A nanobody against a Mesorhizobium DUF4189 protein

The surface we are looking at belongs to a DUF4189 domain-containing protein from Mesorhizobium. The nanobody covers parts of two helices, a strand and the neighbouring loops, where hydrophobic side chains lie among charged and polar ones.

Here is the target: MLCGVNNGFAENLSGKVGDKRYPVQFPMGEKDQCAKTYKQYIAVNNHAAYAQTAIAFPVEAFFCAGAVGSTKVEAEKEALKRCRSLFKRYKMTVAKNCQIYASK

And here is the starting nanobody: QVQLQESGGGLVQAGGSLRLSCAASGRTSDILAIGWYRQAPGKERELVATIFSGGGTKYADSVRGRFTIARDNAKNTVYLQMNSLNPEDTAVYYCNADLGPLVLSGDEQYWGQGTQVTVSS

Co-folded model of the target and the binder:
């Protein structure tokens, strides 16, 4: 009845950094809420993505978001959408680019 | 779950001051933003002020320079200092905790029950 665990089984993504495109840093270091979001991204066993804004000073707002998806690309689209929606939610007019920092 | 308890509302004369408090309990470590909205009779609820987990703040234009939001992390409490109050500030003020979009759970927000602020002329 076993699926015959073989070298071709789906990759376990839990704990994987994935494609890290930029160094992941947080204004408040490990205490930052976004550090928790990034740890959740690392932990999930799903295609996933992590988006954030660049660190800028003075910090008006630093936004991030994670997402899972049926594919890496779908997770990336959703993570960007979520990150960008925070600017709309809080009526922020200063352009800060949400970008994918990691995806798997 | 996050529970929010507002206090500090009441009646005040124009030009006066009030300080609202919002005490948060539960999953407080997951809060991305916590702040205040208000709703006056016949109007839609509007953002007044919010403080983000990273320390940044956002104010509505109508209150900038008069209201100050601050967070006491040790008490999981957010304060809204309201100075130079005028009758247009009369509204029910609601505390909001925004956990933001987490990887697994998506968007979550929690609201307090509201506290009345009335500014008499």
């Amino acid at each position: 009845m076993l699926c015959g665990v073989n070298n071709g089984f789906a990759e376990n993504l839990s704990g994987k950094v994935g494609d890290k495109r930029y160094p992941v840093q947080f204004p408040m270091g490990e205490k930052d809420q976004c550090a928790k979001t990034y740890k959740q991204y690392i932990a999930v066993n799903n295609h996933a993505a992590y988006a954030q804004t660049a660190i800028a000073f003075p910090v008006e707002a630093f936004f991030c978001a994670g997402a899972v998806g049926s594919t890496k690309v779908e997770a990336e689209k959703e993570a960007l959408k979520r990150c960008r929606s925070l600017f709309k939610r809080y009526k922020m007019t200063v352009a800060k680019n949400c970008q994918i920092y990691a995806s798997k | 779950q996050v529970q929010l308890q507002e206090s500090g509302g009441g009646l005040v004369q124009a030009g006066g001051s009030l300080r609202l408090s919002c005490a948060a309990s539960g999953r407080t470590s997951d809060i991305l933003a916590i702040g205040w909205y208000r709703q006056a009779p016949g109007k839609e609820r509007e953002l007044v002020a919010t403080i983000f987990s990273g320390g940044g703040t956002k104010y509505a234009d109508s209150v900038r320079g008069r209201f100050t939001i601050a967070r006491d992390n040790a008490k999981n409490t957010v304060y809204l200092q309201m100075n130079s109050l005028n009758p247009e500030d009369t509204a029910v003020y609601y505390c909001n905790a925004d956990l933001g979009p987490l990887v697994l759970s998506g968007d979550e927000q929690y609201w307090g029950q509201g506290t009345q602020v009335t500014v008499s002329s």

All structures and binding changes here come from computer prediction, and none was measured at the bench. Residues are numbered straight along each chain, without an antibody numbering scheme. Every substitution is in the binder, and each design is made from, and compared with, the best design so far.

We begin in CDR3 with aspartate 98 to alanine. The aspartate forms a salt bridge with the target's Arg89 and a hydrogen bond with its Tyr90. Modeling suggests that the binder loses a great deal of affinity. The model can no longer place it on the target with confidence, so there are no new contacts to read. Alanine removes both charge and hydrogen bonding, and this design alone cannot tell us which matters.

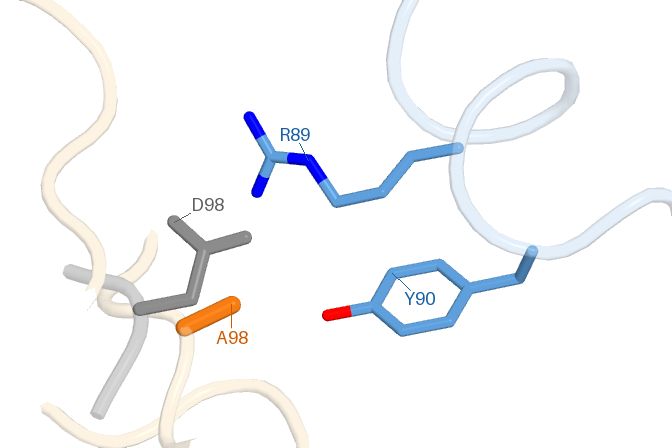
Aspartate 98 to alanine beside the target's Arg89 and Tyr90, with the old side chain gray, the new one orange and target residues blue. Throughout, dashed lines are the polar contacts of just the one model drawn; some don't hold up in repeat predictions, and the text doesn't count them.

Further along CDR3 comes leucine 102 to threonine. The leucine's backbone hydrogen-bonds to the target's Arg82. Under this substitution, predicted affinity moves upward, and we carry Thr102 forward. The backbone bond stays, while the binder's Leu32 gains contact with target Phe63, and the backbone of its Val103 bonds to target Gln40. Perhaps the smaller, branched side chain helps the loop settle, since the gains are all at other positions.

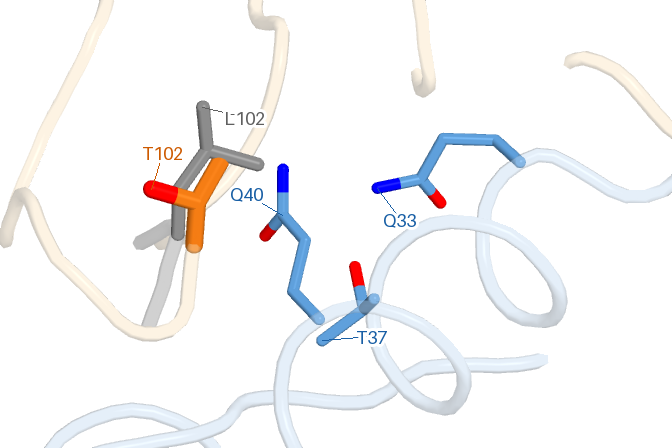
Leucine 102 to threonine, with the target's Gln33, Thr37 and Gln40.

In CDR2 we try phenylalanine 52 to leucine. The ring rests against the target's Ala61, Phe63 and Tyr90. In this model, the binder appears no better or worse at binding, so phenylalanine stays. Leucine keeps Ala61 and Phe63 and trades Tyr90 for Met92, with small gains and losses elsewhere. This hydrophobic patch seems to accept a sizeable aliphatic side chain about as well as a ring.

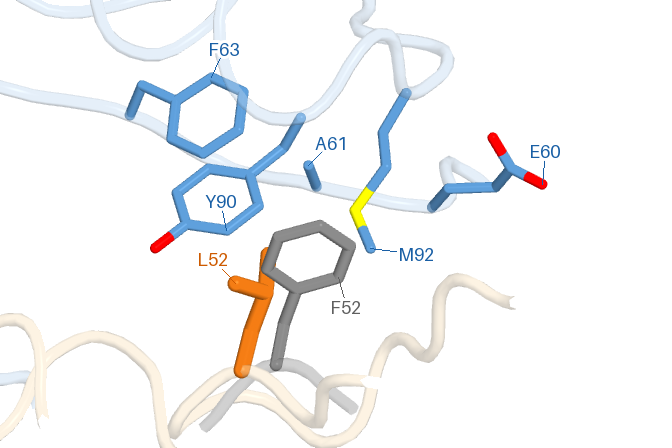
Phenylalanine 52 to leucine, with the target's Glu60, Ala61, Phe63, Tyr90 and Met92.

Now a pair in CDR1: arginine 27 to lysine and alanine 33 to serine. The arginine has no lasting contact with the target, and the alanine sits against its Tyr90. The computed verdict is essentially unchanged binding, and we keep neither. Lys27 also stays out of the interface, while Ser33 keeps the Tyr90 contact and adds a hydrogen bond to it. That bond may only repay the cost of taking a hydroxyl out of water.

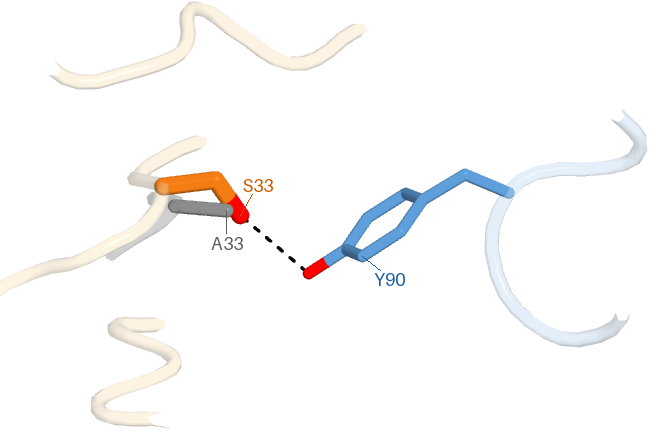
Alanine 33 to serine, with the target's Tyr90.

Back in CDR3, we combine leucine 104 to alanine with aspartate 107 to leucine. Leu104 lies against the target's Val44, and Asp107 makes a salt bridge with its Arg89. The prediction is that the binder loses affinity, so the pair is dropped. Ala104 has no steady partner, and Leu107 only grazes the target's Leu86 and Arg89, although the binder's Gln109 picks up a hydrogen bond to Arg89. Lost packing, lost charge pairing or both could be responsible.

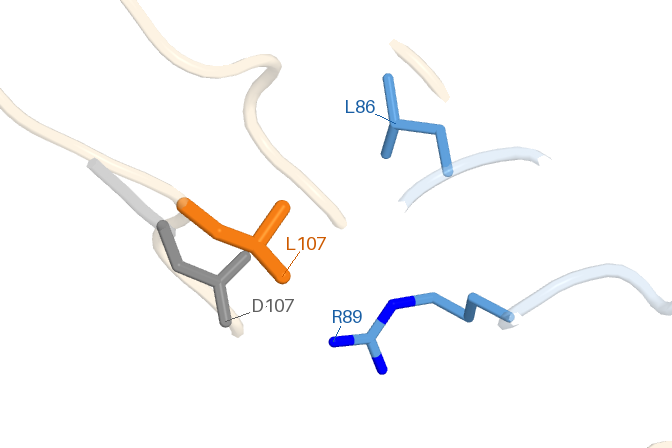
Aspartate 107 to leucine, with the target's Leu86 and Arg89.

The next design has phenylalanine 52 to glycine and glycine 56 to asparagine. Phe52 covers the target's Ala61, Phe63 and Tyr90, while Gly56 just brushes its Glu60. Under these substitutions, predicted affinity falls steeply, and we discard them. No reliable arrangement of the complex emerges. Stripping the side chain from position 52 plausibly leaves the hydrophobic patch bare, but the asparagine may contribute too.

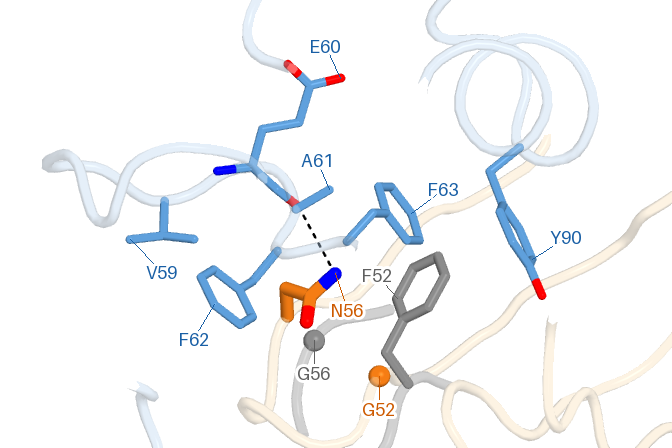
Phenylalanine 52 to glycine and glycine 56 to asparagine, with the target's Val59 through Phe63 and Tyr90.

We return to CDR1 for leucine 32 to isoleucine. The leucine touches the target's Phe63 and Leu86. In this model, the change leaves binding about where it was, and leucine stays. Isoleucine keeps Leu86 and meets the target's Gln33 in place of Phe63. The binder's Lys58 loses touch with target Met92, and its Leu99 loses a backbone bond to Gln33. A hydrophobic residue of the same size apparently serves well enough.

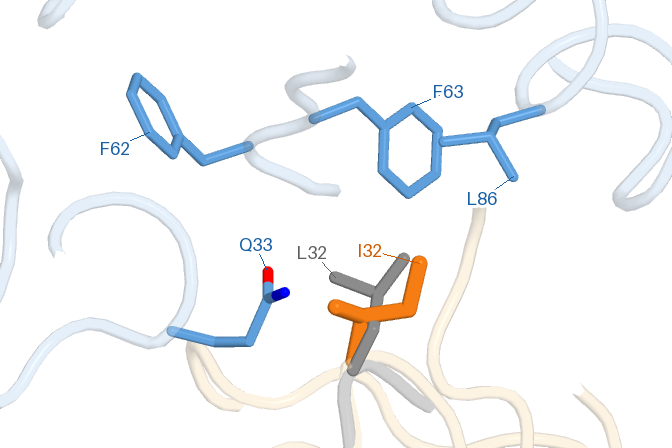
Leucine 32 to isoleucine, with the target's Gln33, Phe62, Phe63 and Leu86.

Now consider aspartate 98 to asparagine, again at the residue that engages the target's Arg89 and Tyr90. The predicted verdict is much the same binding, so we keep aspartate. Asparagine gives up the salt bridge but holds the hydrogen bond to Tyr90. Set beside the alanine result, this suggests that the charge is dispensable here, and that what counts is a polar group of this size reaching the tyrosine.

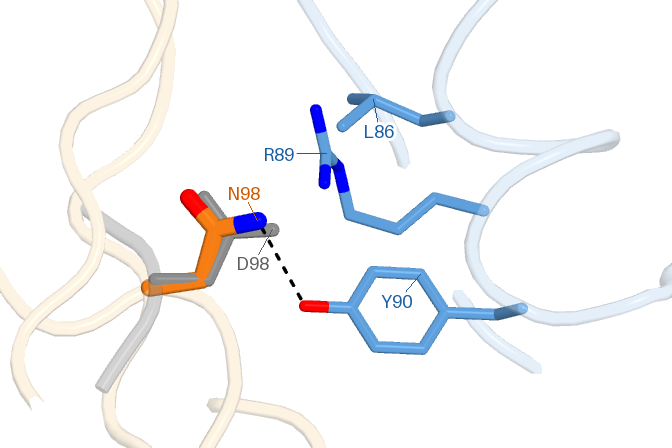
Aspartate 98 to asparagine, with the target's Leu86, Arg89 and Tyr90.

Next is leucine 104 to tyrosine, where the leucine leans on the target's Val44. Modeling suggests that the binder gains affinity, and Tyr104 joins Thr102 in the best design so far. The tyrosine still meets Val44. Elsewhere, the binder's Pro101 gains a backbone-to-backbone hydrogen bond with Gly66 in the target's strand, and its Leu32 reaches target Gln33. The broader ring may seat CDR3 more snugly.

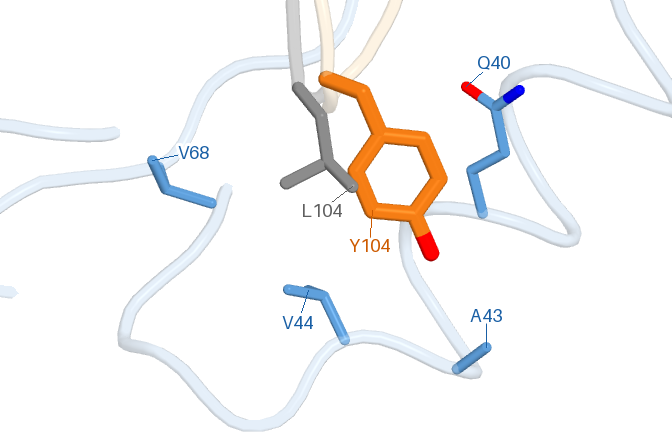
Leucine 104 to tyrosine, with the target's Gln40, Ala43, Val44 and Val68.

We then pair arginine 27 to tryptophan with serine 53 to asparagine. Arg27 has no regular partner, and Ser53, in CDR2, only skims the target's Met28 and Gln33. Under this pair, computed affinity hardly moves, and neither is kept. Trp27 finds no partner either, while Asn53 hydrogen-bonds to the target's Asp32. The binder's Asp30 gains a backbone bond with target Lys31 but loses its salt bridge to Lys36, and the binder's Leu99 lets go of Gln33. The gains and losses may simply cancel.

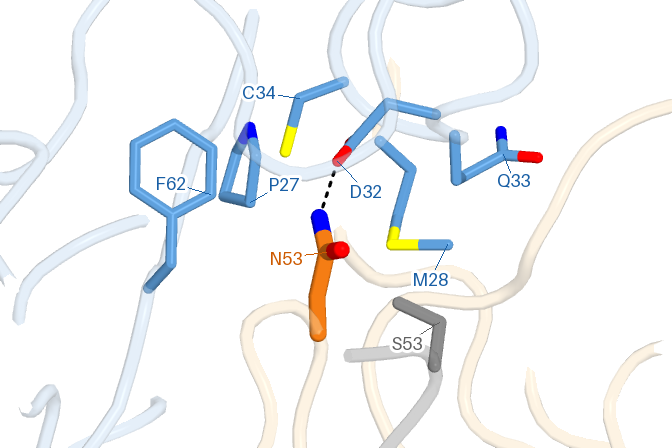
Serine 53 to asparagine, with the target's Pro27, Met28, Asp32, Gln33, Cys34 and Phe62.

Now take proline 101 to threonine. This CDR3 proline nestles against the target's Ala65, Arg82 and Leu86, and its backbone bonds to Gly66. In this model, the binder appears far worse at binding, so proline stays. Threonine retains only the Arg82 contact, although the binder's Val103 now touches target Ala67 and Val68. Proline's ring probably both fills this hydrophobic spot and holds the backbone in position against the strand.

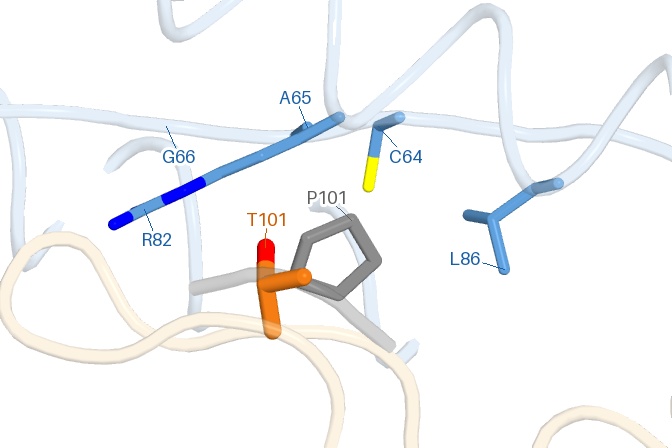
Proline 101 to threonine, with the target's Cys64, Ala65, Gly66, Arg82 and Leu86.

The following design combines proline 101 to threonine with threonine 102 to glycine. The proline has the contacts we just saw, and the backbone of Thr102 bonds to the target's Arg82. The modeled verdict is reduced binding, and the pair is dropped. Thr101 again touches only Arg82, and Gly102 keeps the backbone bond. The loss is milder than with Thr101 alone, so glycine's flexibility may offer some relief, though the contacts do not show how.

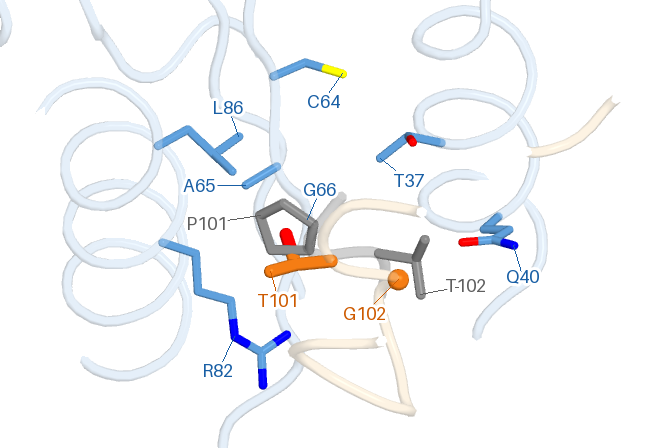
Proline 101 to threonine and threonine 102 to glycine, with the target's Thr37, Gln40, Cys64 through Gly66, Arg82 and Leu86.

In CDR2 we try glycine 54 to threonine with glycine 56 to alanine. These glycines make only glancing contact, with the target's Met28 and Glu60 respectively. The model suggests that the binder gains affinity, and both substitutions are carried forward. Thr54 lies against the target's Pro27 and Val59 and hydrogen-bonds to the backbone of Glu60, while Ala56 rests on Glu60. Small side chains seem to fill space the glycines left open, though we cannot divide the credit.

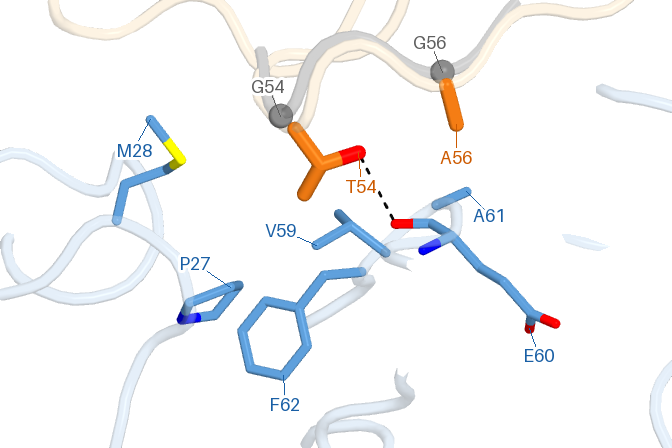
Glycine 54 to threonine and glycine 56 to alanine, with the target's Pro27, Met28 and Val59 through Phe62.

Next comes leucine 32 to arginine. The leucine now touches the target's Gln33, Phe63 and Leu86. Under this substitution, predicted affinity moves downward, and leucine stays. Arginine keeps Gln33 and hydrogen-bonds to the target's Thr37 and the backbone of its Cys64, but leaves Phe63 and Leu86. The binder's Leu99 and Pro101 also lose their backbone bonds to the target. The new polar contacts apparently cannot make up for lost hydrophobic packing and a disturbed CDR3.

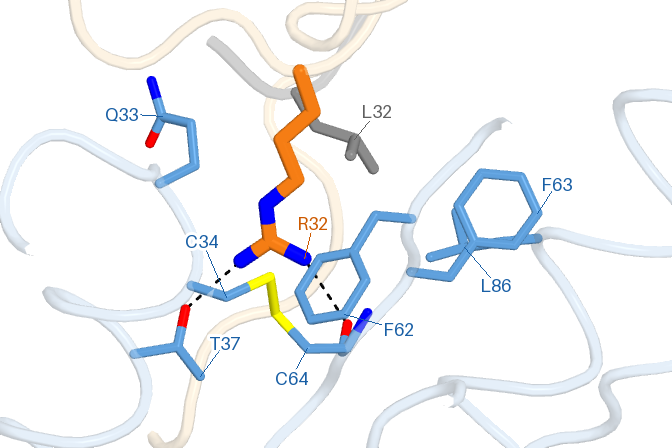
Leucine 32 to arginine, with the target's Gln33, Cys34, Thr37, Phe62 through Cys64 and Leu86.

We also try serine 29 to glutamine together with leucine 32 to arginine. Ser29 hydrogen-bonds to the target's Lys36, and Leu32 sits as before. In this model, the pair leaves the binder worse at binding, and we set it aside. Gln29 bonds through its backbone to target Gln33 instead, while Arg32 repeats its contacts and the same CDR3 backbone bonds disappear. Arginine alone already costs predicted affinity, so it is the likely cause, and glutamine offers no rescue.

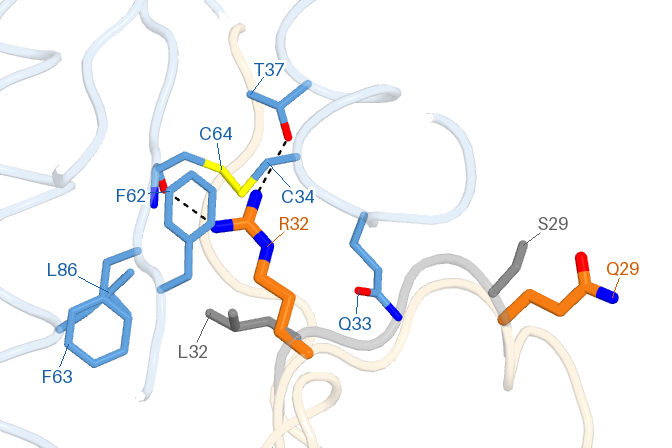
Leucine 32 to arginine in the design with serine 29 to glutamine, with the target's Gln33, Cys34, Thr37, Phe62 through Cys64 and Leu86.

Now we take aspartate 107 to tryptophan, at a residue that forms a salt bridge with the target's Arg89. The computed verdict is reduced binding, so aspartate stays. Tryptophan lies against the target's Leu86 and Arg89, and the binder's Gln109 again bonds to Arg89. The binder's Val103 gains a backbone bond with target Val68, but its Pro101 loses the one with Gly66, and its Tyr104 loses contact with Gln40. As with leucine here, a hydrophobic group seems a poor exchange for the charge pair, and the bulk may also shift the loop.

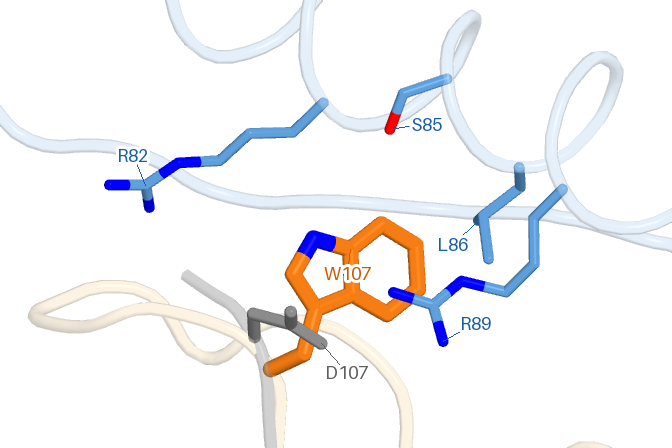
Aspartate 107 to tryptophan, with the target's Arg82, Ser85, Leu86 and Arg89.

The best design overall therefore carries leucine 102 to threonine, leucine 104 to tyrosine, glycine 54 to threonine and glycine 56 to alanine. It is predicted to bind far better than the starting nanobody, and its interface is modeled with confidence.

Its sequence is: QVQLQESGGGLVQAGGSLRLSCAASGRTSDILAIGWYRQAPGKERELVATIFSTGATKYADSVRGRFTIARDNAKNTVYLQMNSLNPEDTAVYYCNADLGPTVYSGDEQYWGQGTQVTVSS

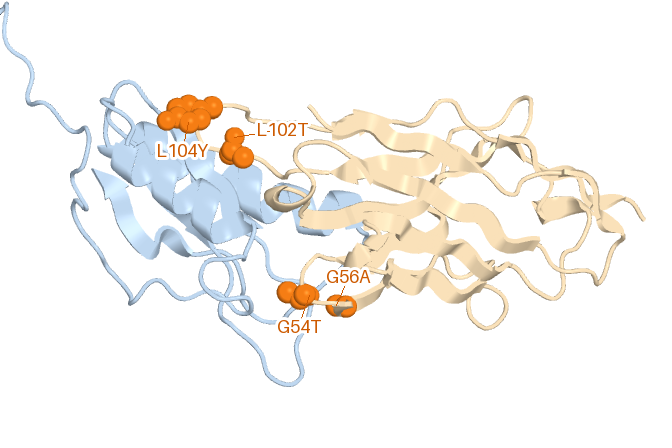
The whole final complex, with the target pale blue, the binder pale orange and side chains that differ from the start as orange spheres.

So what does this target want? In CDR3, the predictions favor a polar side chain at 98, aspartate or asparagine, that bonds to the target's Tyr90. They favor proline at 101 against the target's strand and Leu86, threonine over leucine at 102, tyrosine at 104 near the target's Gln40 and Val44, and aspartate at 107 facing its Arg89. The binder's Val103 also makes broad contact, though it was never varied.

In the other loops, they favor leucine or isoleucine at 32 and phenylalanine or leucine at 52, over the target's hydrophobic surface around Phe63 and Leu86. Threonine at 54 with alanine at 56 suits the target's loops around Pro27 and Glu60, while position 27 of the binder seems to matter little.

The predictions argue against alanine at 98, threonine at 101, arginine at 32 and tryptophan at 107, and against the pairs that strip the side chain from 52 or shorten it at 104. Above all, they favor keeping the hydrophobic contacts and CDR3's fit against the strand, since new hydrogen bonds do not make up for losing those in these models.